User: The target is a DNA-binding MarR family transcriptional regulator from Clostridium: MDCYQHIGKYIGEIHRSSYMYFGKRFSIFGIGAGQYLFLLNLYENDGITQEELTKKVRLDKATTARAIKKLEDEGYVRRIKKESDKRAYRLELTEKAEQIKDDVYSIMNEWESKIRMCFTDEESQELMNLLNKLSKSSLINKEDIHE

The starting design is a 94-residue minibinder: PSPEELRRQMSEKEREFEEAGERLLRVAADPGKDPEEADARFYQLAEELAEIYKAAFEKPELREEASRRYSEGADLLSRVLDGAERNLREQAAQ

Predicted structure:
Amino acid sequence: MDCYQHIGKYIGEIHRSSYMYFGKRFSIFGIGAGQYLFLLNLYENDGITQEELTKKVRLDKATTARAIKKLEDEGYVRRIKKESDKRAYRLELTEKAEQIKDDVYSIMNEWESKIRMCFTDEESQELMNLLNKLSKSSLINKEDIHE
Amino acid sequence: PSPEELRRQMSEKEREFEEAGERLLRVAADPGKDPEEADARFYQLAEELAEIYKAAFEKPELREEASRRYSEGADLLSRVLDGAERNLREQAAQ
Repeated sequence: MDCYQHIGKYIGEIHRSSYMYFGKRFSIFGIGAGQYLFLLNLYENDGITQEELTKKVRLDKATTARAIKKLEDEGYVRRIKKESDKRAYRLELTEKAEQIKDDVYSIMNEWESKIRMCFTDEESQELMNLLNKLSKSSLINKEDIHE
Repeated sequence: PSPEELRRQMSEKEREFEEAGERLLRVAADPGKDPEEADARFYQLAEELAEIYKAAFEKPELREEASRRYSEGADLLSRVLDGAERNLREQAAQ
């Protein structure tokens, strides 16, 4: 198998396409491709700590901190410090974040719809199964990159 | 800025944004033109709108209006980008 037919080539191409897609469509909210994933996770896990969020998105602490700061500067997130643990900042969504929630999910759902238009329902389900299997593989994912 | 000034800024920038979107659609439909500059301009105006909407959202009397304008702007942005992508795809198929 030559390098132009490697699975990794296609994953990279699709990732770059999604990065461009979301970066452009989220720009009206003052955020970009580097922040939308964190916002989505917070909609599902309001009050989560920054450490817990870092683990969920599988990125390093510095990247997570920069994205959260951008969301905070744009008025979508505030940090709440627990008195008993200075490392236990919880992240709270603001009213502004709640006001745009439907728009954020609509943009995400439109992307999912574009992907699914390439396939039959059966193909989509199989692709999801295969990608999930790959995503969980310890062979290509570092475990506990935040420990 | 006053609420009245922010409303004027929002309306003026929205007009520029709409016009840039229309231009991007036209350029994307023209096989003799490169849409890159029109796309960059449209994106820049979205960023400028984001700043104006942010300022408007911070004023209580404008918050509901700013929220509505955020949603309308996001809808327009998505429709224009989807349309431009479709126009370019149709050119490639010819």

Where do they meet?

Expert: The binder's second and third helices cover a mostly helical site, where the target's hydrophobic I28 and F29 lie among its charged K24, R25, E74, K96, D103 and K114. All structures and binding effects here are computed, not measured.

User: Each candidate mutates the parent, the best binder so far. What about Y70A, in helix 3? The tyrosine touches target F29 and K96, hydrogen-bonding to the lysine.

Expert: It comes out ahead in the prediction and becomes the parent. Alanine keeps the contact with target F29 but loses K96, suggesting that the ring costs more to accommodate than its interactions repay.

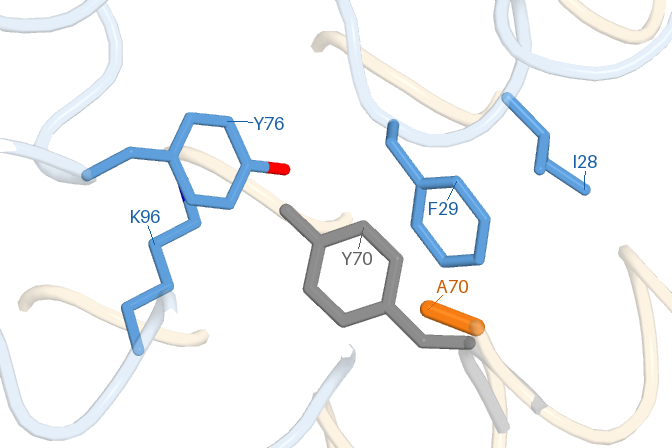
Y70A, with the old side chain gray, the new one orange, and target I28, F29, Y76 and K96 blue. Dashes in these pictures mark polar contacts in a single prediction; the text goes by what most predictions agree on, which may be fewer bonds.

User: And E85P? This helix 3 glutamate forms a salt bridge with target K114.

Expert: It is predicted to be strongly deleterious. That bridge disappears, as do binder D82's bridge to target R25 and binder Y43's contact with target S27. Proline probably distorts the helix, outweighing new hydrogen bonds to target R25 and E110.

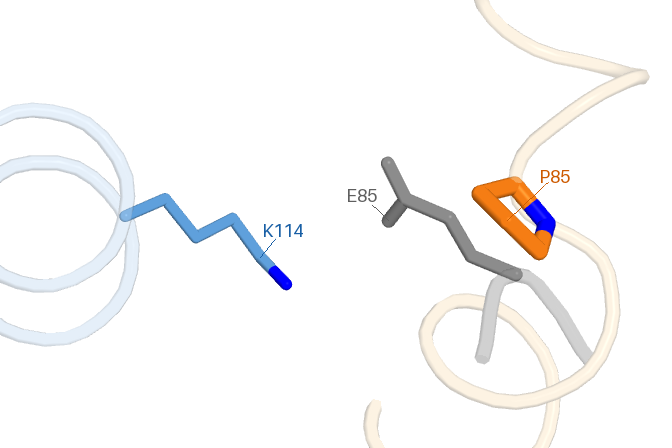
E85P beside target K114.

User: L77, in the same helix, rests against target R25 and I28. How does L77F fare?

Expert: It is far less likely to bind, by the model. No reliable placement emerges, so I can only infer that the rigid ring fits poorly where leucine sits.

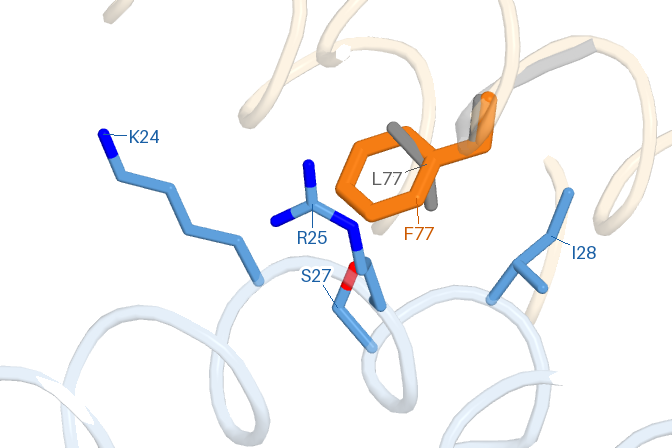
L77F overlaid on the parent's pose, with target K24, R25, S27 and I28.

User: What about F57M, where helix 2 leans on target K96?

Expert: The mutation is computed to be highly unfavorable. Methionine still touches that lysine, so the contacts don't explain it; perhaps a flat ring supports the lysine's hydrocarbon stem better.

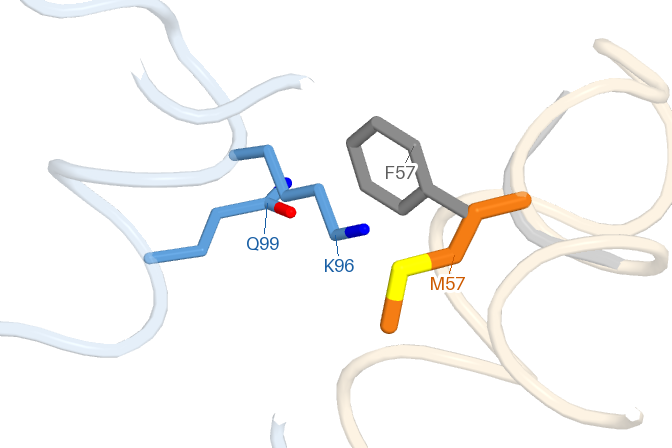
F57M with target K96 and Q99.

User: G73 in helix 3 just grazes target I28. What does G73L do?

Expert: It falls far behind in the prediction, with no convincing complex. Leucine may crowd this spot in this parent, though that need not apply to every larger side chain.

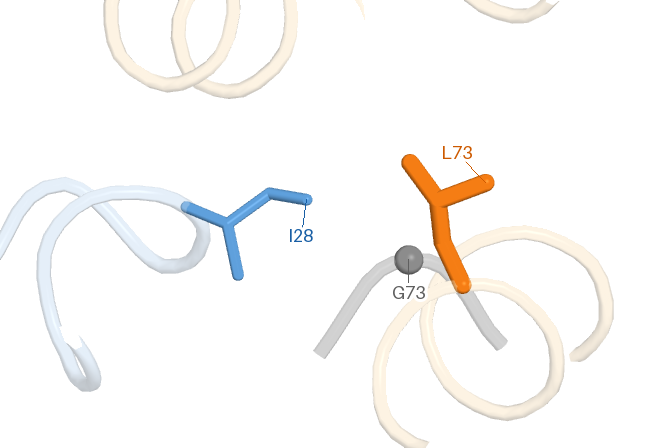
G73L superimposed on the parent's pose, near target I28.

User: And F57E, replacing the ring against target K96?

Expert: This candidate is less likely to bind, by the model. Glutamate keeps the contact and adds a salt bridge, while binder S67 loses touch with target Q99. As with methionine, the missing aromatic surface may be the cost.

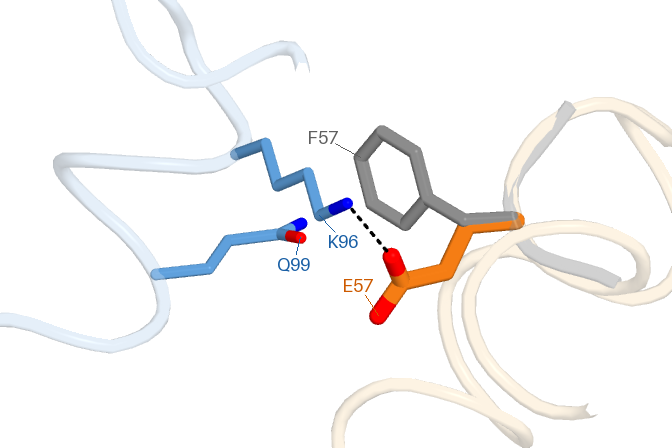
F57E with target K96 and Q99.

User: Y43 in helix 2 lies against target K24 and S27. What happens with Y43R?

Expert: It is computed to be very unfavorable, and the binder cannot be placed with confidence. A positive charge beside target K24 plausibly causes repulsion.

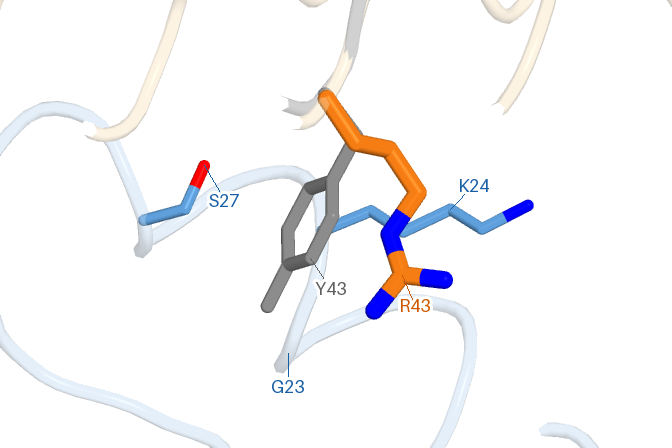
Y43R overlaid on the parent's pose, with target G23, K24 and S27.

User: What about A70Q? The alanine touches target F29.

Expert: It is predicted to be beneficial and is carried forward. Glutamine keeps that contact and hydrogen-bonds to the backbone of target I28, although binder S67 no longer nestles against target Q99. The amide probably anchors the helix without tyrosine's bulk.

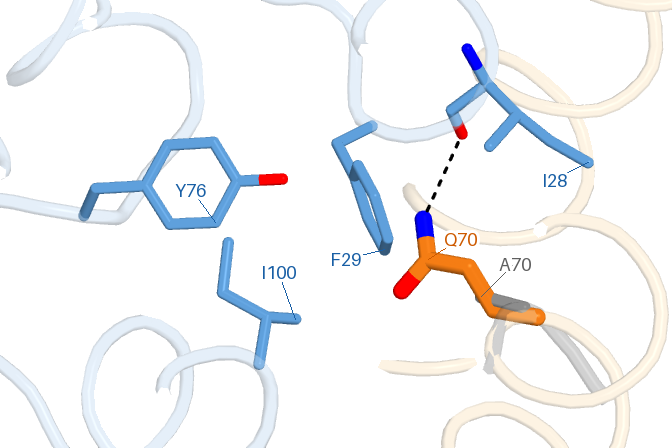
A70Q among target I28, F29, Y76 and I100.

User: And Y43I, replacing the tyrosine that meets target K24 and S27?

Expert: This candidate is more likely to bind, by the model, and becomes the parent. Isoleucine retains target K24 but not S27, and binder A46 now reaches target I28. A compact, uncharged side chain may let helix 2 settle closer, without arginine's repulsion.

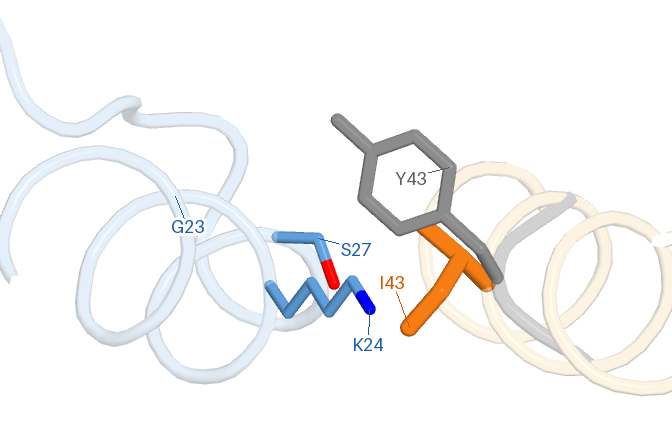
Y43I with target G23, K24 and S27.

User: R89 in helix 3 has no lasting contact with the target. How does R89A do?

Expert: It is predicted to be neutral, so the parent stays. Alanine makes no lasting contact either, as expected outside the interface.

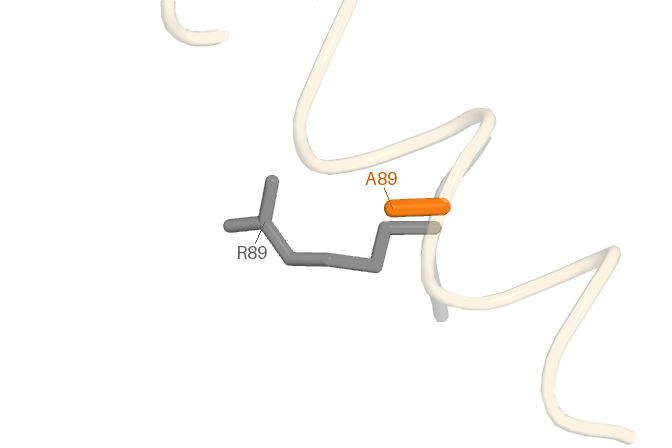
R89A, with no target residue near enough to draw.

User: What about F17Y, where helix 1 touches target I28?

Expert: The prediction puts it about level with the parent. Tyrosine keeps the contact, and its hydroxyl seems to add nothing.

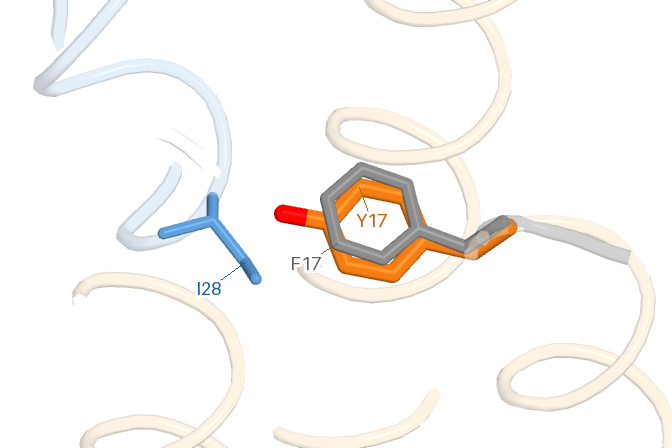
F17Y beside target I28.

User: And G73I, at the glycine that skims target I28?

Expert: It is computed to be neutral and is not kept. Isoleucine sits against target I28 while binder F17 and A46 lose their hold on it, apparently an even trade. The contrast with leucine could reflect side-chain shape or the changed parent, which now carries I43 and Q70.

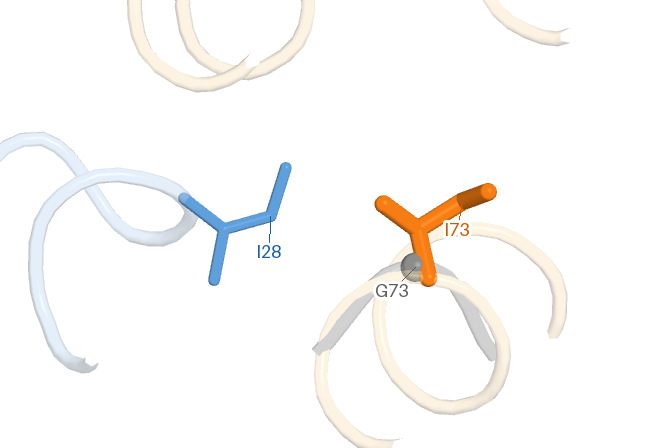
G73I beside target I28.

User: D39 in helix 2 forms a salt bridge with target K24. What does D39E do?

Expert: Predicted binding hardly changes. Glutamate preserves the bridge and adds some packing against the lysine, so charge may matter more than reach.

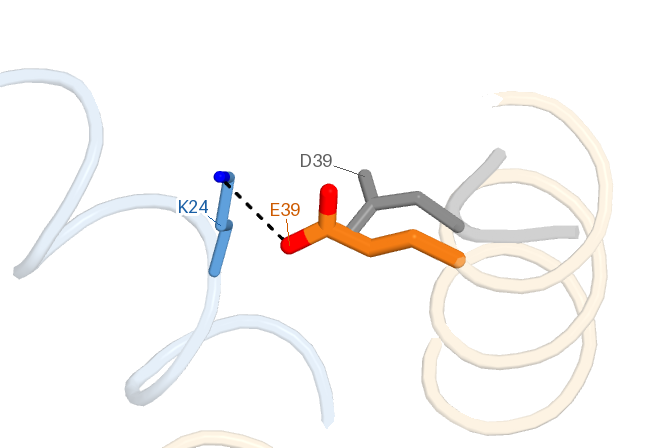
D39E with target K24.

User: How about A74L, where helix 3 meets target F29?

Expert: It comes out about even in the prediction. Leucine touches target F29, D103 and I107, and binder D75 is no longer near the like-charged D103, but binder F17 loses target I28. These changes may cancel.

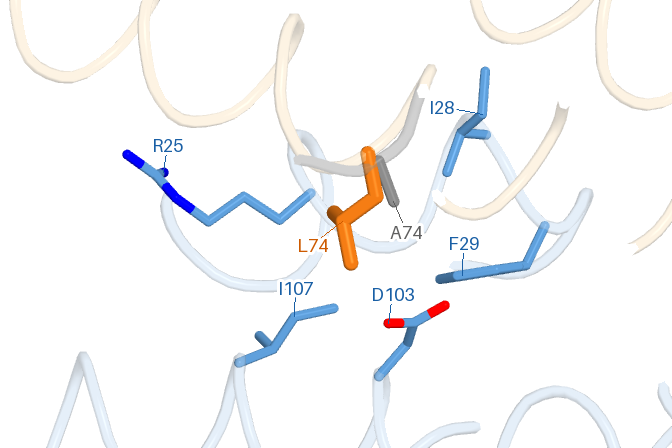
A74L among target R25, I28, F29, D103 and I107.

User: A46 in helix 2 sits against target I28. What about A46W?

Expert: The mutation is predicted to be severely deleterious. No dependable arrangement appears, probably because tryptophan cannot fit where alanine approaches the target so closely.

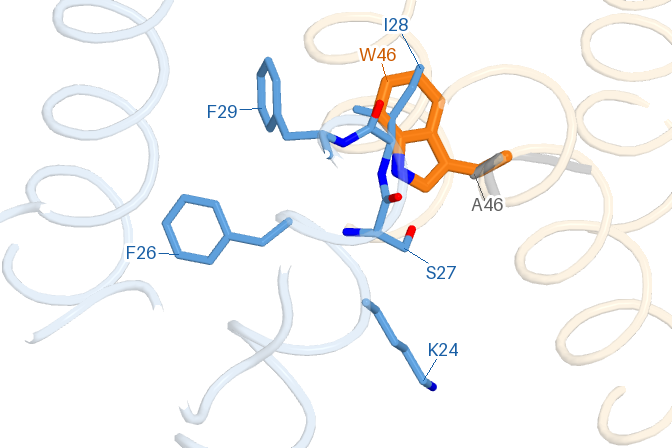
A46W superimposed on the parent's pose, with target K24, F26, S27, I28 and F29.

User: And E64Y? This helix 3 glutamate only brushes target Q99.

Expert: It is about as likely to bind as the parent, by the model. Tyrosine finds no stable partner, suggesting a peripheral position.

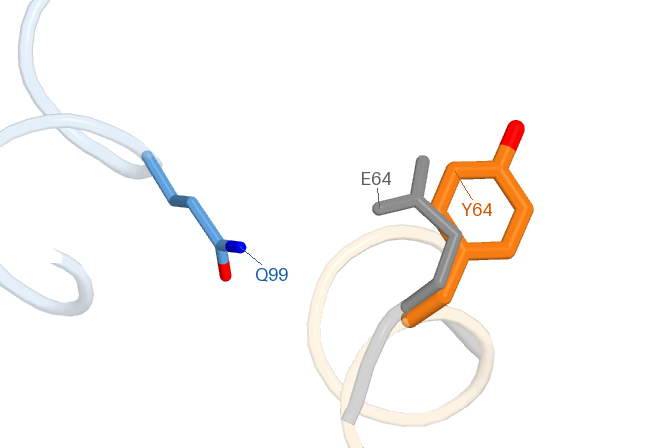
E64Y near target Q99.

User: D82 in helix 3 bridges to target R25 and K114, close to the like-charged E110. What does D82G do?

Expert: The computed effect is neutral. Glycine loses the bridges and scarcely reaches target R25, but relief from repulsion by target E110 may compensate.

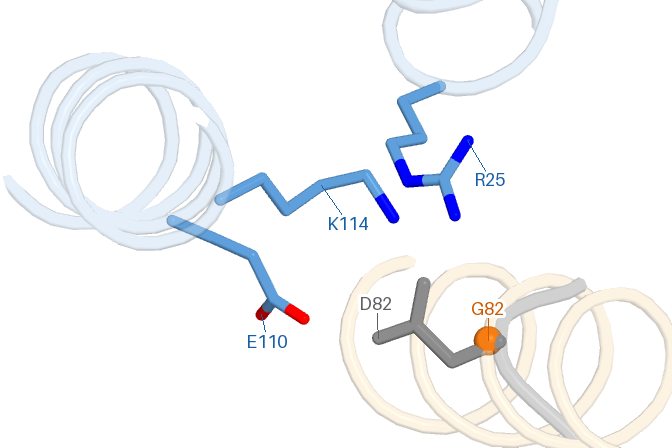
D82G with target R25, E110 and K114.

User: Which candidate is best overall?

Expert: The one carrying Y43I/Y70Q, which comes out far ahead of the start in the prediction and has a confidently modelled interface: PSPEELRRQMSEKEREFEEAGERLLRVAADPGKDPEEADARFIQLAEELAEIYKAAFEKPELREEASRRQSEGADLLSRVLDGAERNLREQAAQ

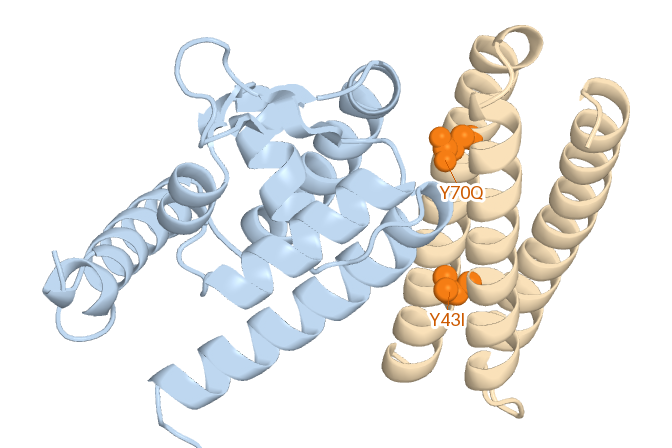
The whole complex, with the target pale blue, the binder pale orange and the Y43I/Y70Q side chains as orange spheres.

User: What does this target want from a binder?

Expert: The predictions favor a snug, largely hydrophobic surface around target I28 and F29, formed by binder F17, A46, L49, A50, Y53, A74 and L77. Among the residues tried, they prefer glutamine at binder position 70, bonding to the target backbone, isoleucine at 43 against target K24, and phenylalanine at 57 against target K96.

Around that core, binder D39, K54 and E85 pair with target K24, E74 and K114, and binder S67 and S71 hydrogen-bond to target Q99 and D103, though their individual worth is not isolated. Binder positions 64, 82 and 89 tolerate the mutations tried.

The predictions argue against large rings at binder positions 46 and 77, positive charge at 43, losing the ring at 57 and proline at 85. Extra bulk at 73 or 74 brings no computed gain, and at 73 it can cost a great deal.